Student: What is the target, and what are we starting from? I have two sequences.
Target, RuvA from Acetoanaerobium: MLNYIKGILEEKAVDKIVVENNGIGYEILTSLNTIEEINIGEKIKIHTKLLVREDDIQLVGFTSKEELSIFNLLTSVSKIGPKLALSSLSVYKSEKIKLMIVESDINSLVKIPGMGKKTAERVILELKDKIGVVYFTDLESNSEPQLNIGHQAIEALVSLGFSKKESEDVVKKIIKSVGNDTESLHVETLIKNALFELR
Starting nanobody: QVQLVESGGGLVQAGGSLRLSCAASGSIKRILAMGWYRQAPGKQRELVAAIGIYDEIDYADSVKGRFTISRDNAKNTVYLQMNSLKPGDTAVYYCNLLVRKKGDIYDYWGQGTQVTVSS

Modelled complex:
């Protein structure tokens, strides 16, 4: 299958791009997040998925493997097709979508065009546990300060002799308990509170 | 600056039809969706219909099969064809524009147009 395409960005539309590789222009449906990151004439790499249906073949892709991963997770949910998944990734960045699912933020999810309350509830029900695992696995590769803080705290607790599992569990609990007040969350405070919880 | 110009509201008998129109103008980039919301007296504003950039369409259950949303991308205009109107459709109808701006999302709202359905 087509895993990625490297080429020159030749065209941009509101919902798609054209990438030229060796004389072939590939039409790729994509998110606004991807479209905003790239410029015509630039050499780019698009991570792709080929969608094959009875009467149609489409290529979907993103500059980010994370966006492609979230696209795949979203489309795995009943009643979520490619258009709704692309809409989700155009309304919100992938990290925001992950947070909304983990925190059961129905009110933000329903702002996505085509996302009804029942579908948003199904997304949370089906994806919350899957996203939770991915969320912590990606801490080291992200640029978000709160995600880096959690990873640093977990590594500090592990170097103090606690197991990785118990360190992850306690840090997750403390981050969840802070709620919307993430500005007060620092690595030192997180470690201190985690040590208090662990004894 | 974004401006929304609504038209097509009014008084109609039950079973009748109306067509709402909303033209968006001004500095309009990165439109995510256009749509219609409504608010009856004493109730919260609710989605009626929306259409996104991937042509994904969402309708409230109460209007499915009776209302049709469409748009003209060249004119940045959204339309709502309302057929088989019922007294329960009486509300102020608001045009909504969902826009991506500097990484954030913003809602723009029209002033609203009254739709009144008499029995």
């Amino acid at each position: 299958m087509l895993n990625y395409i490297k080429g020159i960005l030749e065209e941009k539309a509101v919902d798609k791009i054209v990438v030229e590789n060796n004389g072939i222009g590939y039409e790729i449906l994509t998110s606004l997040n991807t479209i905003e990151e790239i410029n015509i004439g630039e050499k780019i790499k698009i991570h792709t998925k080929l969608l094959v249906r009875e009467d149609d073949i489409q290529l979907v892709g993103f500059t980010s493997k994370e966006e492609l991963s979230i696209f795949n997770l979203l489309t795995s949910v009943s009643k979520i097709g490619p258009k709704l998944a692309l809409s989700s990734l155009s309304v919100y960045k992938s990290e925001k979508i992950k947070l909304m699912i983990v925190e059961s933020d129905i009110n933000s999810l329903v702002k996505i065009p085509g996302m009804g309350k029942k579908t948003a509830e199904r997304v949370i029900l089906e994806l919350k546990d899957k996203i939770g695992v991915v969320y912590f696995t990606d801490l080291e590769s992200n640029s978000e300060p709160q995600l880096n803080i959690g990873h640093q705290a977990i590594e500090a607790l592990v170097s103090l002799g606690f197991s990785k599992k118990e360190s992850e569990d306690v840090v997750k609990k403390i981050i969840k308990s802070v709620g919307n007040d993430t500005e007060s969350l620092h690595v030192e405070t997180l470690i201190k509170n985690a040590l208090f919880e662990l004894r | 600056q974004v401006q929304l110009v609504e038209s097509g509201g009014g008084l109609v008998q039950a079973g009748g039809s109306l067509r709402l129109s909303c033209a968006a103008s001004g500095s309009i980039k990165r439109i995510l969706a256009m749509g219609w919301y409504r608010q009856a007296p004493g109730k919260q504003r609710e989605l009626v219909a929306a259409i996104g950039i991937y042509d994904e369409i969402d309708y409230a259950d109460s209007v499915k099969g009776r209302f049709t949303i469409s748009r003209d991308n060249a004119k940045n205009t959204v339309y709502l064809q309302m057929n088989s109107l019922k007294p329960g459709d009486t509300a102020v109808y608001y045009c909504n524009l969902l826009v991506r701006k500097k990484g954030d999302i913003y809602d723009y709202w029209g002033q609203g147009t009254q739709v009144t359905v008499s029995s």

Tutor: RuvA is the Holliday junction branch migration complex subunit, a bacterial protein that helps process crossed DNA during recombination. The site mixes helices and loops. It has a greasy part (L32, L86, V91, P113), an acid at E36, and several lysines (K83, K93, K96, K111). Structures and binding calls alike are computed by a structure prediction model; nothing here is measured in a lab.

Student: Where does the nanobody sit in that model?

Tutor: All three CDRs take part. In CDR1, R30 pairs with the target's E36 and L32 lies on S90 and V91. In CDR2, Y54 is the busiest residue. In CDR3, R100 also reaches E36, while I105 covers V91 and Y92.

Student: Take Y to E at position 54, in CDR2. Y54 lies against the target's D15, K83, L86 and S87, and hydrogen-bonds to S90 and the backbone of T30. Does the variant bind more tightly than the parent?

Tutor: No, it is predicted to bind far less tightly, so the parent stays. The model finds no placement it trusts, so there are no new contacts to read. A likely reason is that glutamate lacks the aromatic ring that covers this patch.

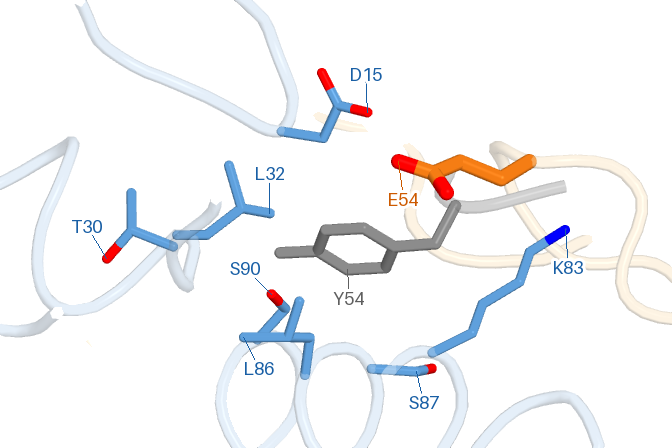
Y to E at position 54, with target residues D15, K83, L86 and S90 nearby; the old side chain is gray, the new one orange and the target blue. Throughout, dashed lines are the polar contacts of just the one model drawn; the text counts only contacts that most of the models share.

Student: Next, three changes together: L to V at position 32, I to L at position 53 and R to S at position 100. L32 touches the target's S90 and V91, I53 only grazes V14 and D15, and R100 bonds with N33, E36 and the backbone of S90. Is this a gain-of-binding variant?

Tutor: Yes, it is predicted to gain binding, and it becomes the parent. V32 keeps V91, L53 now rests on V14 and the target's L32, and S100 bonds to the backbone of V91. R30 adds bonds to N33 and the backbone of S90. Perhaps removing one of two neighboring arginines frees R30 to do more, but the three changes can't be separated here.

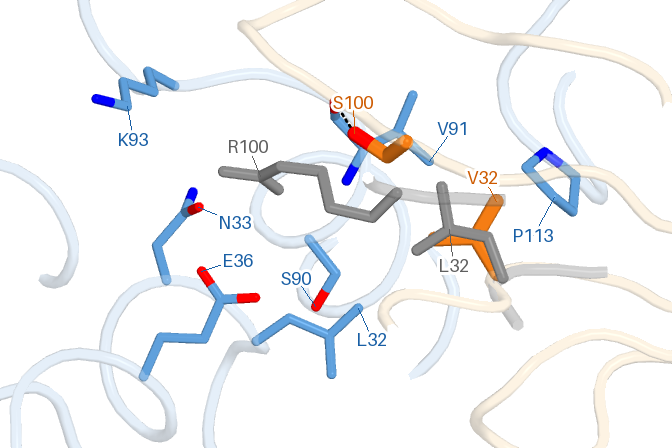
R to S at position 100 and L to V at position 32, with target residues N33, E36, S90 and V91.

Student: Now R to K at position 30, E to D at position 56 and L to P at position 98. R30 holds the target's L32, N33, E36 and S90, E56 bonds to S87, and L98 lightly meets K111 and P113. How do they change affinity?

Tutor: They probably lower it, by a large margin, so the parent stays. The model offers no trustworthy placement, and the contacts can't say which change is to blame. Proline, which stiffens a loop, is one suspect.

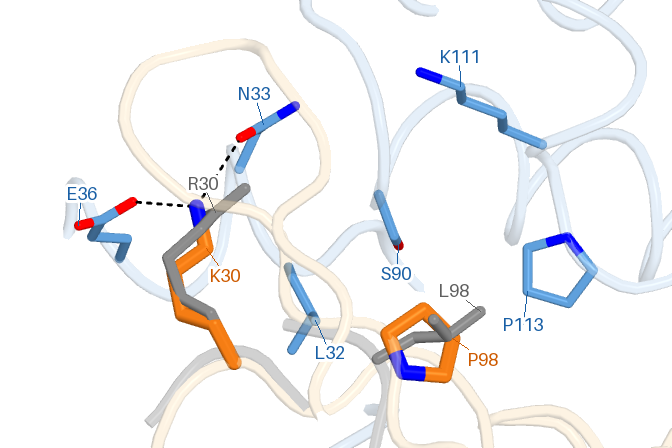
R to K at position 30 and L to P at position 98, with target residues L32, E36, S90 and P113.

Student: What about L to I at position 53, which puts the starting residue back? L53 sits on the target's V14 and L32. Does the variant bind more tightly than the parent?

Tutor: No, about as tightly, by prediction; the parent keeps L53. I53 holds L32 but drops V14, while V32 gains P113. The two side chains are equally greasy and similar in size, which may be why little changes. It also suggests that L53 wasn't the main source of the earlier gain.

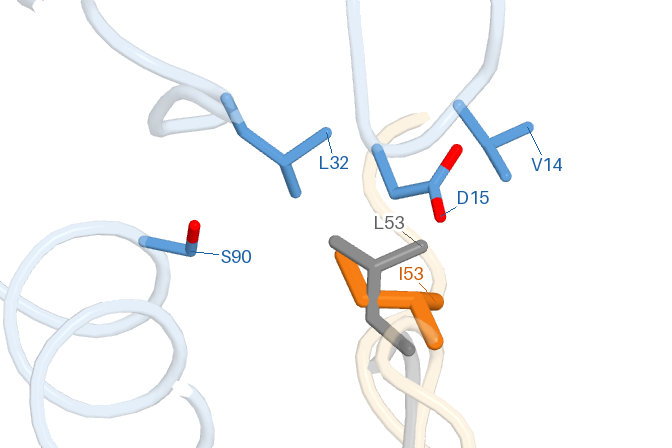
L to I at position 53, with target residues V14, D15 and L32.

Student: Then G to D at position 103, in CDR3. G103 barely meets the target's Y92 and K96. Should this be considered a gain-of-binding variant?

Tutor: Yes, a gain is predicted, and D103 joins the parent. It bonds to the backbone of K93 and lies along K93 and K96, and neighboring D104 now forms a salt bridge with K111. I105 gives up Y92. An acid beside several lysines is a plausible match of charge.

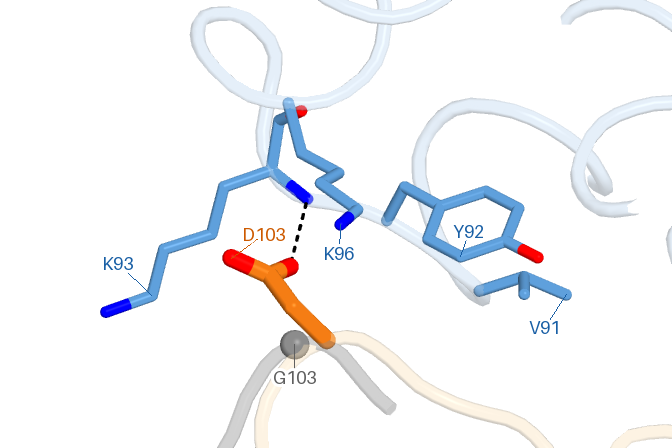
G to D at position 103, with target residues Y92, K93 and K96.

Student: R to Y at position 30, this time alone. R30 has its salt bridge with E36, its bonds to N33 and the backbone of S90, and its contact with the target's L32. How does the change affect affinity?

Tutor: It probably lowers it a great deal, so R30 stays. Y30 still touches and hydrogen-bonds to E36, but the other contacts go. Tyrosine carries no positive charge to answer that acid, which likely costs binding.

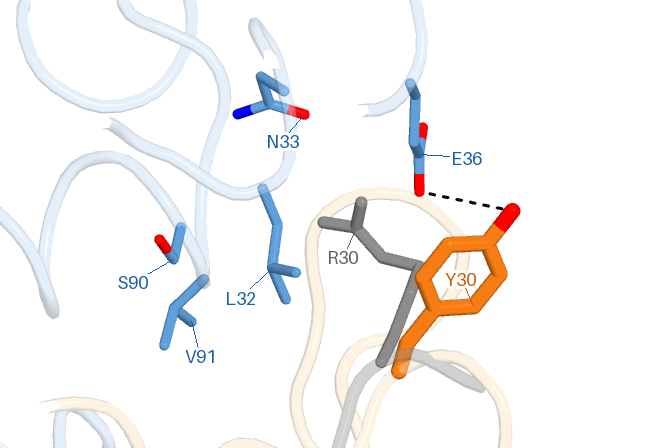
R to Y at position 30, with target residues L32, N33, E36 and S90.

Student: S to K at position 100? S100 lies on the target's V91 and bonds to its backbone. Does this variant bind more tightly than the parent?

Tutor: No, far less tightly, according to the model, and the parent is unchanged. K100 reaches N33 instead, and R30 loses its bonds to N33 and the backbone of S90. E56 and L98 pick up contacts with P113, without rescuing the prediction. A long, positive side chain probably interferes with R30.

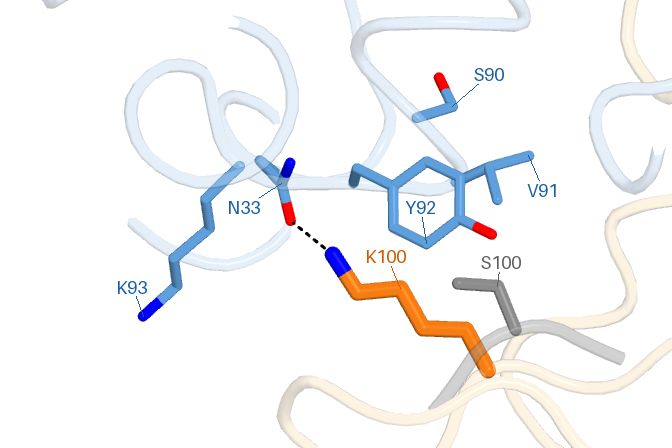
S to K at position 100, with target residues N33, S90 and V91.

Student: K to Y at position 102, then. K102 has no steady contact with the target. Would this count as a gain-of-binding variant?

Tutor: No, binding is predicted to be neutral, and the parent keeps K102. Y102 finds no steady contact either, so the side chain here seems to matter little.

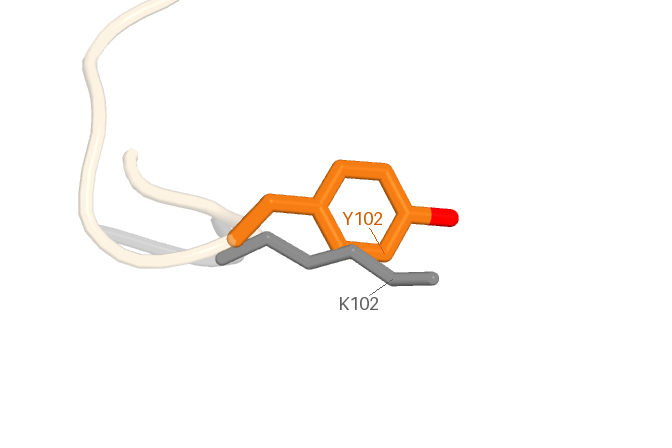
K to Y at position 102, where no target residue is close enough to be drawn.

Student: Now D to G at position 104, the residue that pairs with the target's K111. How does that change affinity?

Tutor: It probably lowers it, so D104 stays. G104 has no steady contact, and D103 lets go of K93. E56 and L98 move onto P113. Glycine is flexible and has no side chain, so it may loosen this stretch of CDR3.

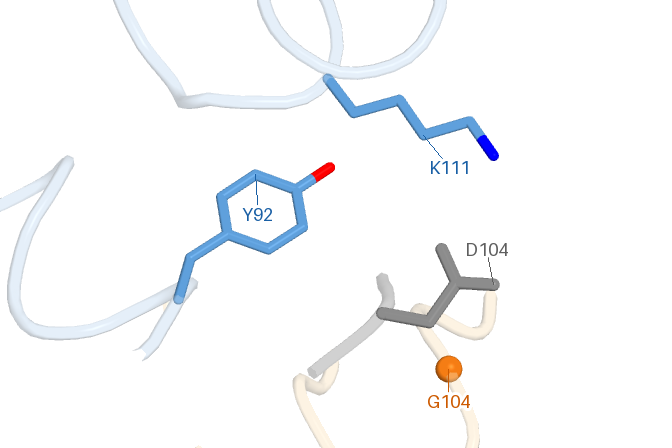
D to G at position 104, with target residues Y92 and K111.

Student: V to L at position 32 restores another starting residue. V32 touches the target's V91 and P113. Does the variant bind more tightly than the parent?

Tutor: No, less tightly, the model predicts, so V32 remains. L32 touches S90 and V91 but leaves P113, and S100 no longer rests on V91. The bulkier leucine may crowd its neighbor. This supports V32 as a contributor to the earlier gain.

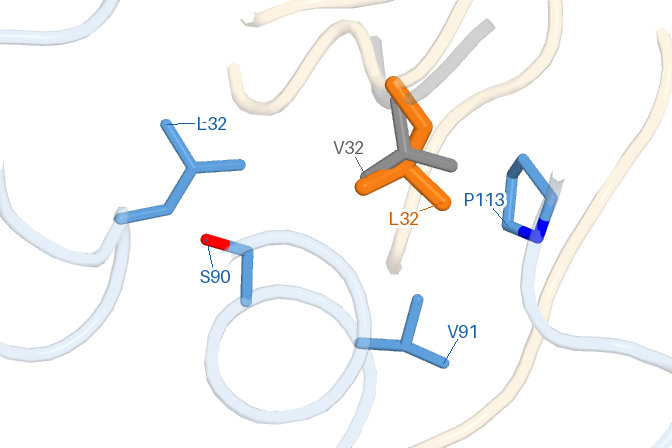
V to L at position 32, with target residues S90, V91 and P113.

Student: Three together: R to Y at position 30, E to M at position 56 and S to K at position 100. R30 holds E36 and its neighbors, E56 only grazes K83 and S87, and S100 holds V91. Is this a gain-of-binding variant?

Tutor: No, it is predicted to lose binding, and the parent stands. The nanobody shifts on the target. K100 takes over the salt bridge with E36, Y30 touches V14, L32 and E36, and M56 spreads over K83, L84, P113 and G114. However, V32 loses V91 and A33 loses P113. Moving the positive charge from 30 to 100 doesn't seem to make up for the shift, though no single change can be blamed.

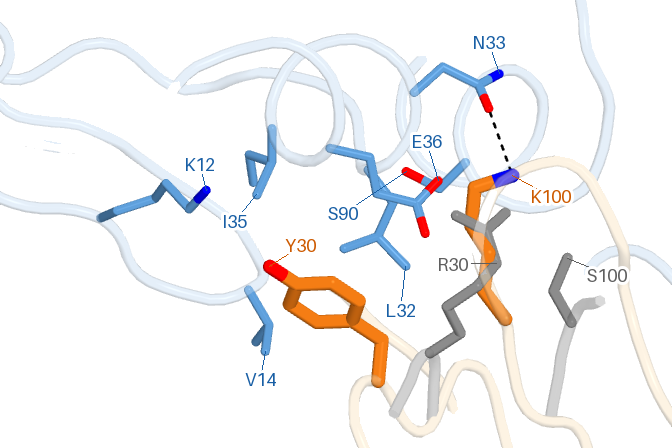
R to Y at position 30 and S to K at position 100, with target residues V14, L32, N33 and E36.

Student: S to H at position 100, by itself? S100 still sits on V91 and bonds to its backbone. How does it change affinity?

Tutor: It probably lowers it sharply, so S100 stays. H100 makes the same two contacts, so those don't explain the drop. D103 does lose its bond to K93 and its contact with K96. Histidine's larger size may be the problem, as it could be for lysine.

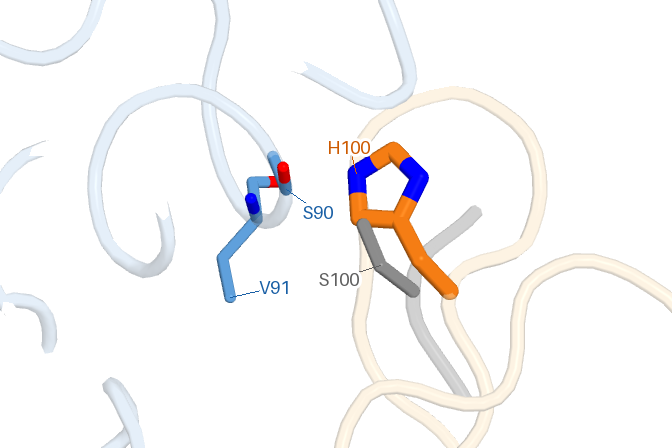
S to H at position 100, with target residues S90 and V91.

Student: L to Y at position 53, where leucine touches the target's V14 and L32. Does that variant bind more tightly than the parent?

Tutor: No, far less tightly, by prediction, and L53 stays. Yet Y53 keeps both contacts, adds D15 and bonds to the backbone of V14. The contacts don't explain the loss; the ring may simply be too big here.

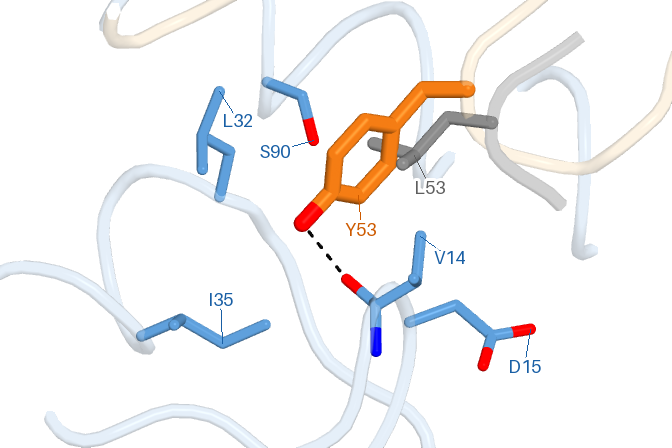
L to Y at position 53, with target residues V14, D15 and L32.

Student: Another trio: R to Y at position 30, S to K at position 100 and I to L at position 105. R30 holds E36, S100 holds V91, and I105 lies on V91 and K111. Is it a gain-of-binding variant?

Tutor: No, a loss is predicted, so the parent holds. K100 again pairs with E36, Y30 touches V14, L32 and E36, and L105 covers V91 and Y92. D103 swaps its backbone bond at K93 for a salt bridge there and leaves K96. Again the relocated charge appears to be a poor substitute, and I105's share can't be singled out.

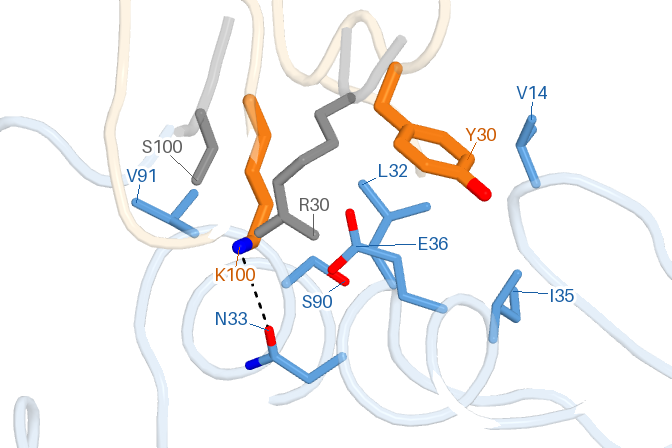
R to Y at position 30 and S to K at position 100, with target residues L32, N33, E36 and S90.

Student: L to W at position 53, at the same spot against the target's V14 and L32. How does it change affinity?

Tutor: It probably lowers it by a wide margin; the parent keeps L53. W53 holds both residues and bonds to the backbone of V14, so the contacts again hide the cost. Size is the likely culprit, as with tyrosine.

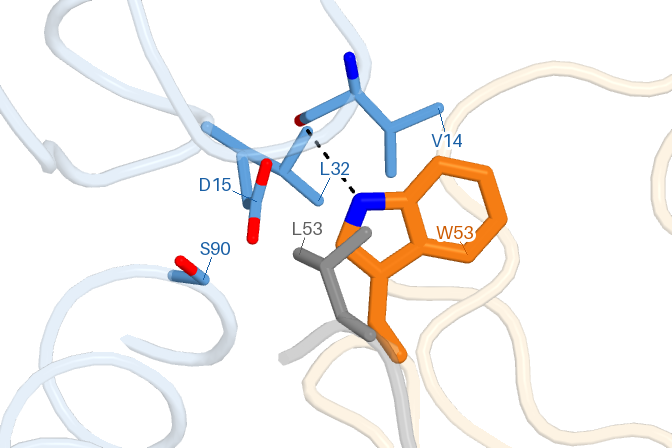
L to W at position 53, with target residues V14, D15 and L32.

Student: D to N at position 104 removes the charge that pairs with K111. Does this variant bind more tightly than the parent?

Tutor: No, about as tightly, the model suggests, and D104 is kept. N104 has no steady contact, so the salt bridge is gone at little predicted cost. Asparagine is close to aspartate in size and still polar, which may be enough here. Losing the salt bridge is therefore a weak explanation for glycine's poorer result.

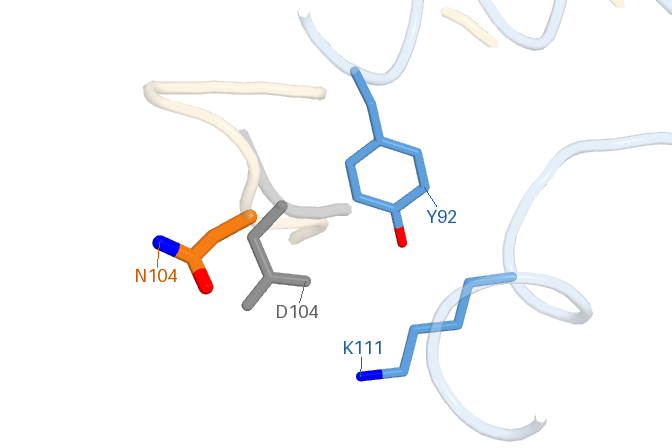
D to N at position 104, with target residues Y92 and K111.

Student: R to Y at position 30, S to K at position 100 and K to Y at position 102? R30 holds E36, S100 holds V91, and K102 touches nothing steadily. Is this a gain-of-binding variant?

Tutor: No, it is predicted to lose much of its binding, so the parent stays. K100 reaches the target's L32 and N33 but forms no salt bridge with E36, and Y102 merely grazes E36. V32 also loses V91. With neither residue pairing with that acid, a loss is unsurprising, though the changes came together.

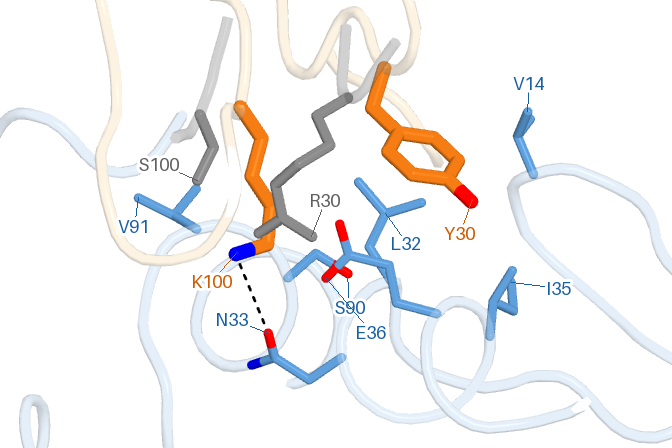
R to Y at position 30 and S to K at position 100, with target residues L32, N33, E36 and V91.

Student: And Y to T at position 54, S to Y at position 100 and D to W at position 104? Y54 covers D15, K83, L86 and S87, S100 holds V91, and D104 pairs with K111. How do they change affinity?

Tutor: They probably lower it severely, and the parent is unchanged. No reliable placement emerges, so the contacts can't divide the blame. Losing the ring at 54 is a reasonable suspect, since Y to E alone had a similar result.

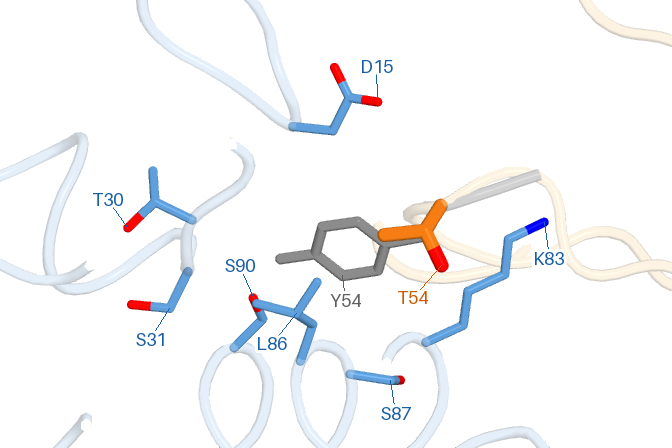
Y to T at position 54, laid onto the earlier design's pose, with target residues D15, K83, L86 and S90.

Student: So which design is the overall best?

Tutor: The parent as it now stands, with V32, L53, S100 and D103. It is predicted to bind far better than the start, with moderate confidence in the interface.
Final design: QVQLVESGGGLVQAGGSLRLSCAASGSIKRIVAMGWYRQAPGKQRELVAAIGLYDEIDYADSVKGRFTISRDNAKNTVYLQMNSLKPGDTAVYYCNLLVSKKDDIYDYWGQGTQVTVSS

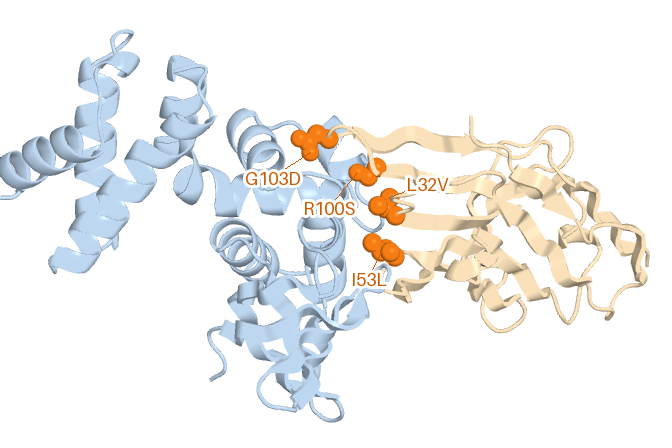
The whole final complex, target pale blue and binder pale orange, with the side chains that differ from the start as orange spheres.

Student: What does this target want from a binder?

Tutor: The predictions favor an aromatic anchor at 54, where tyrosine covers D15, K83, L86 and S87; glutamate fails alone, and threonine fails in company. They favor arginine at 30 to meet E36. Tyrosine fails there, while lysine was only tried alongside other changes.

Student: And around those two?

Tutor: Position 100 favors a small serine near V91; lysine and histidine both do badly alone. Position 32 favors valine over leucine. Position 53 accepts leucine or isoleucine but not the large rings of tyrosine or tryptophan. At 103, aspartate suits the lysines better than glycine does. Position 104 tolerates aspartate or asparagine but not glycine, and 102 seems free to vary between lysine and tyrosine.

Student: What should be avoided, and what stays open?

Tutor: Avoid giving up the ring at 54 or the arginine at 30, and avoid bulk at 53 and 100. Don't judge by contacts alone, since several variants gain contacts and still look weaker. Positions 56, 98 and 105 changed only in groups, so their own preferences remain unknown, as does whether any of these designs really binds.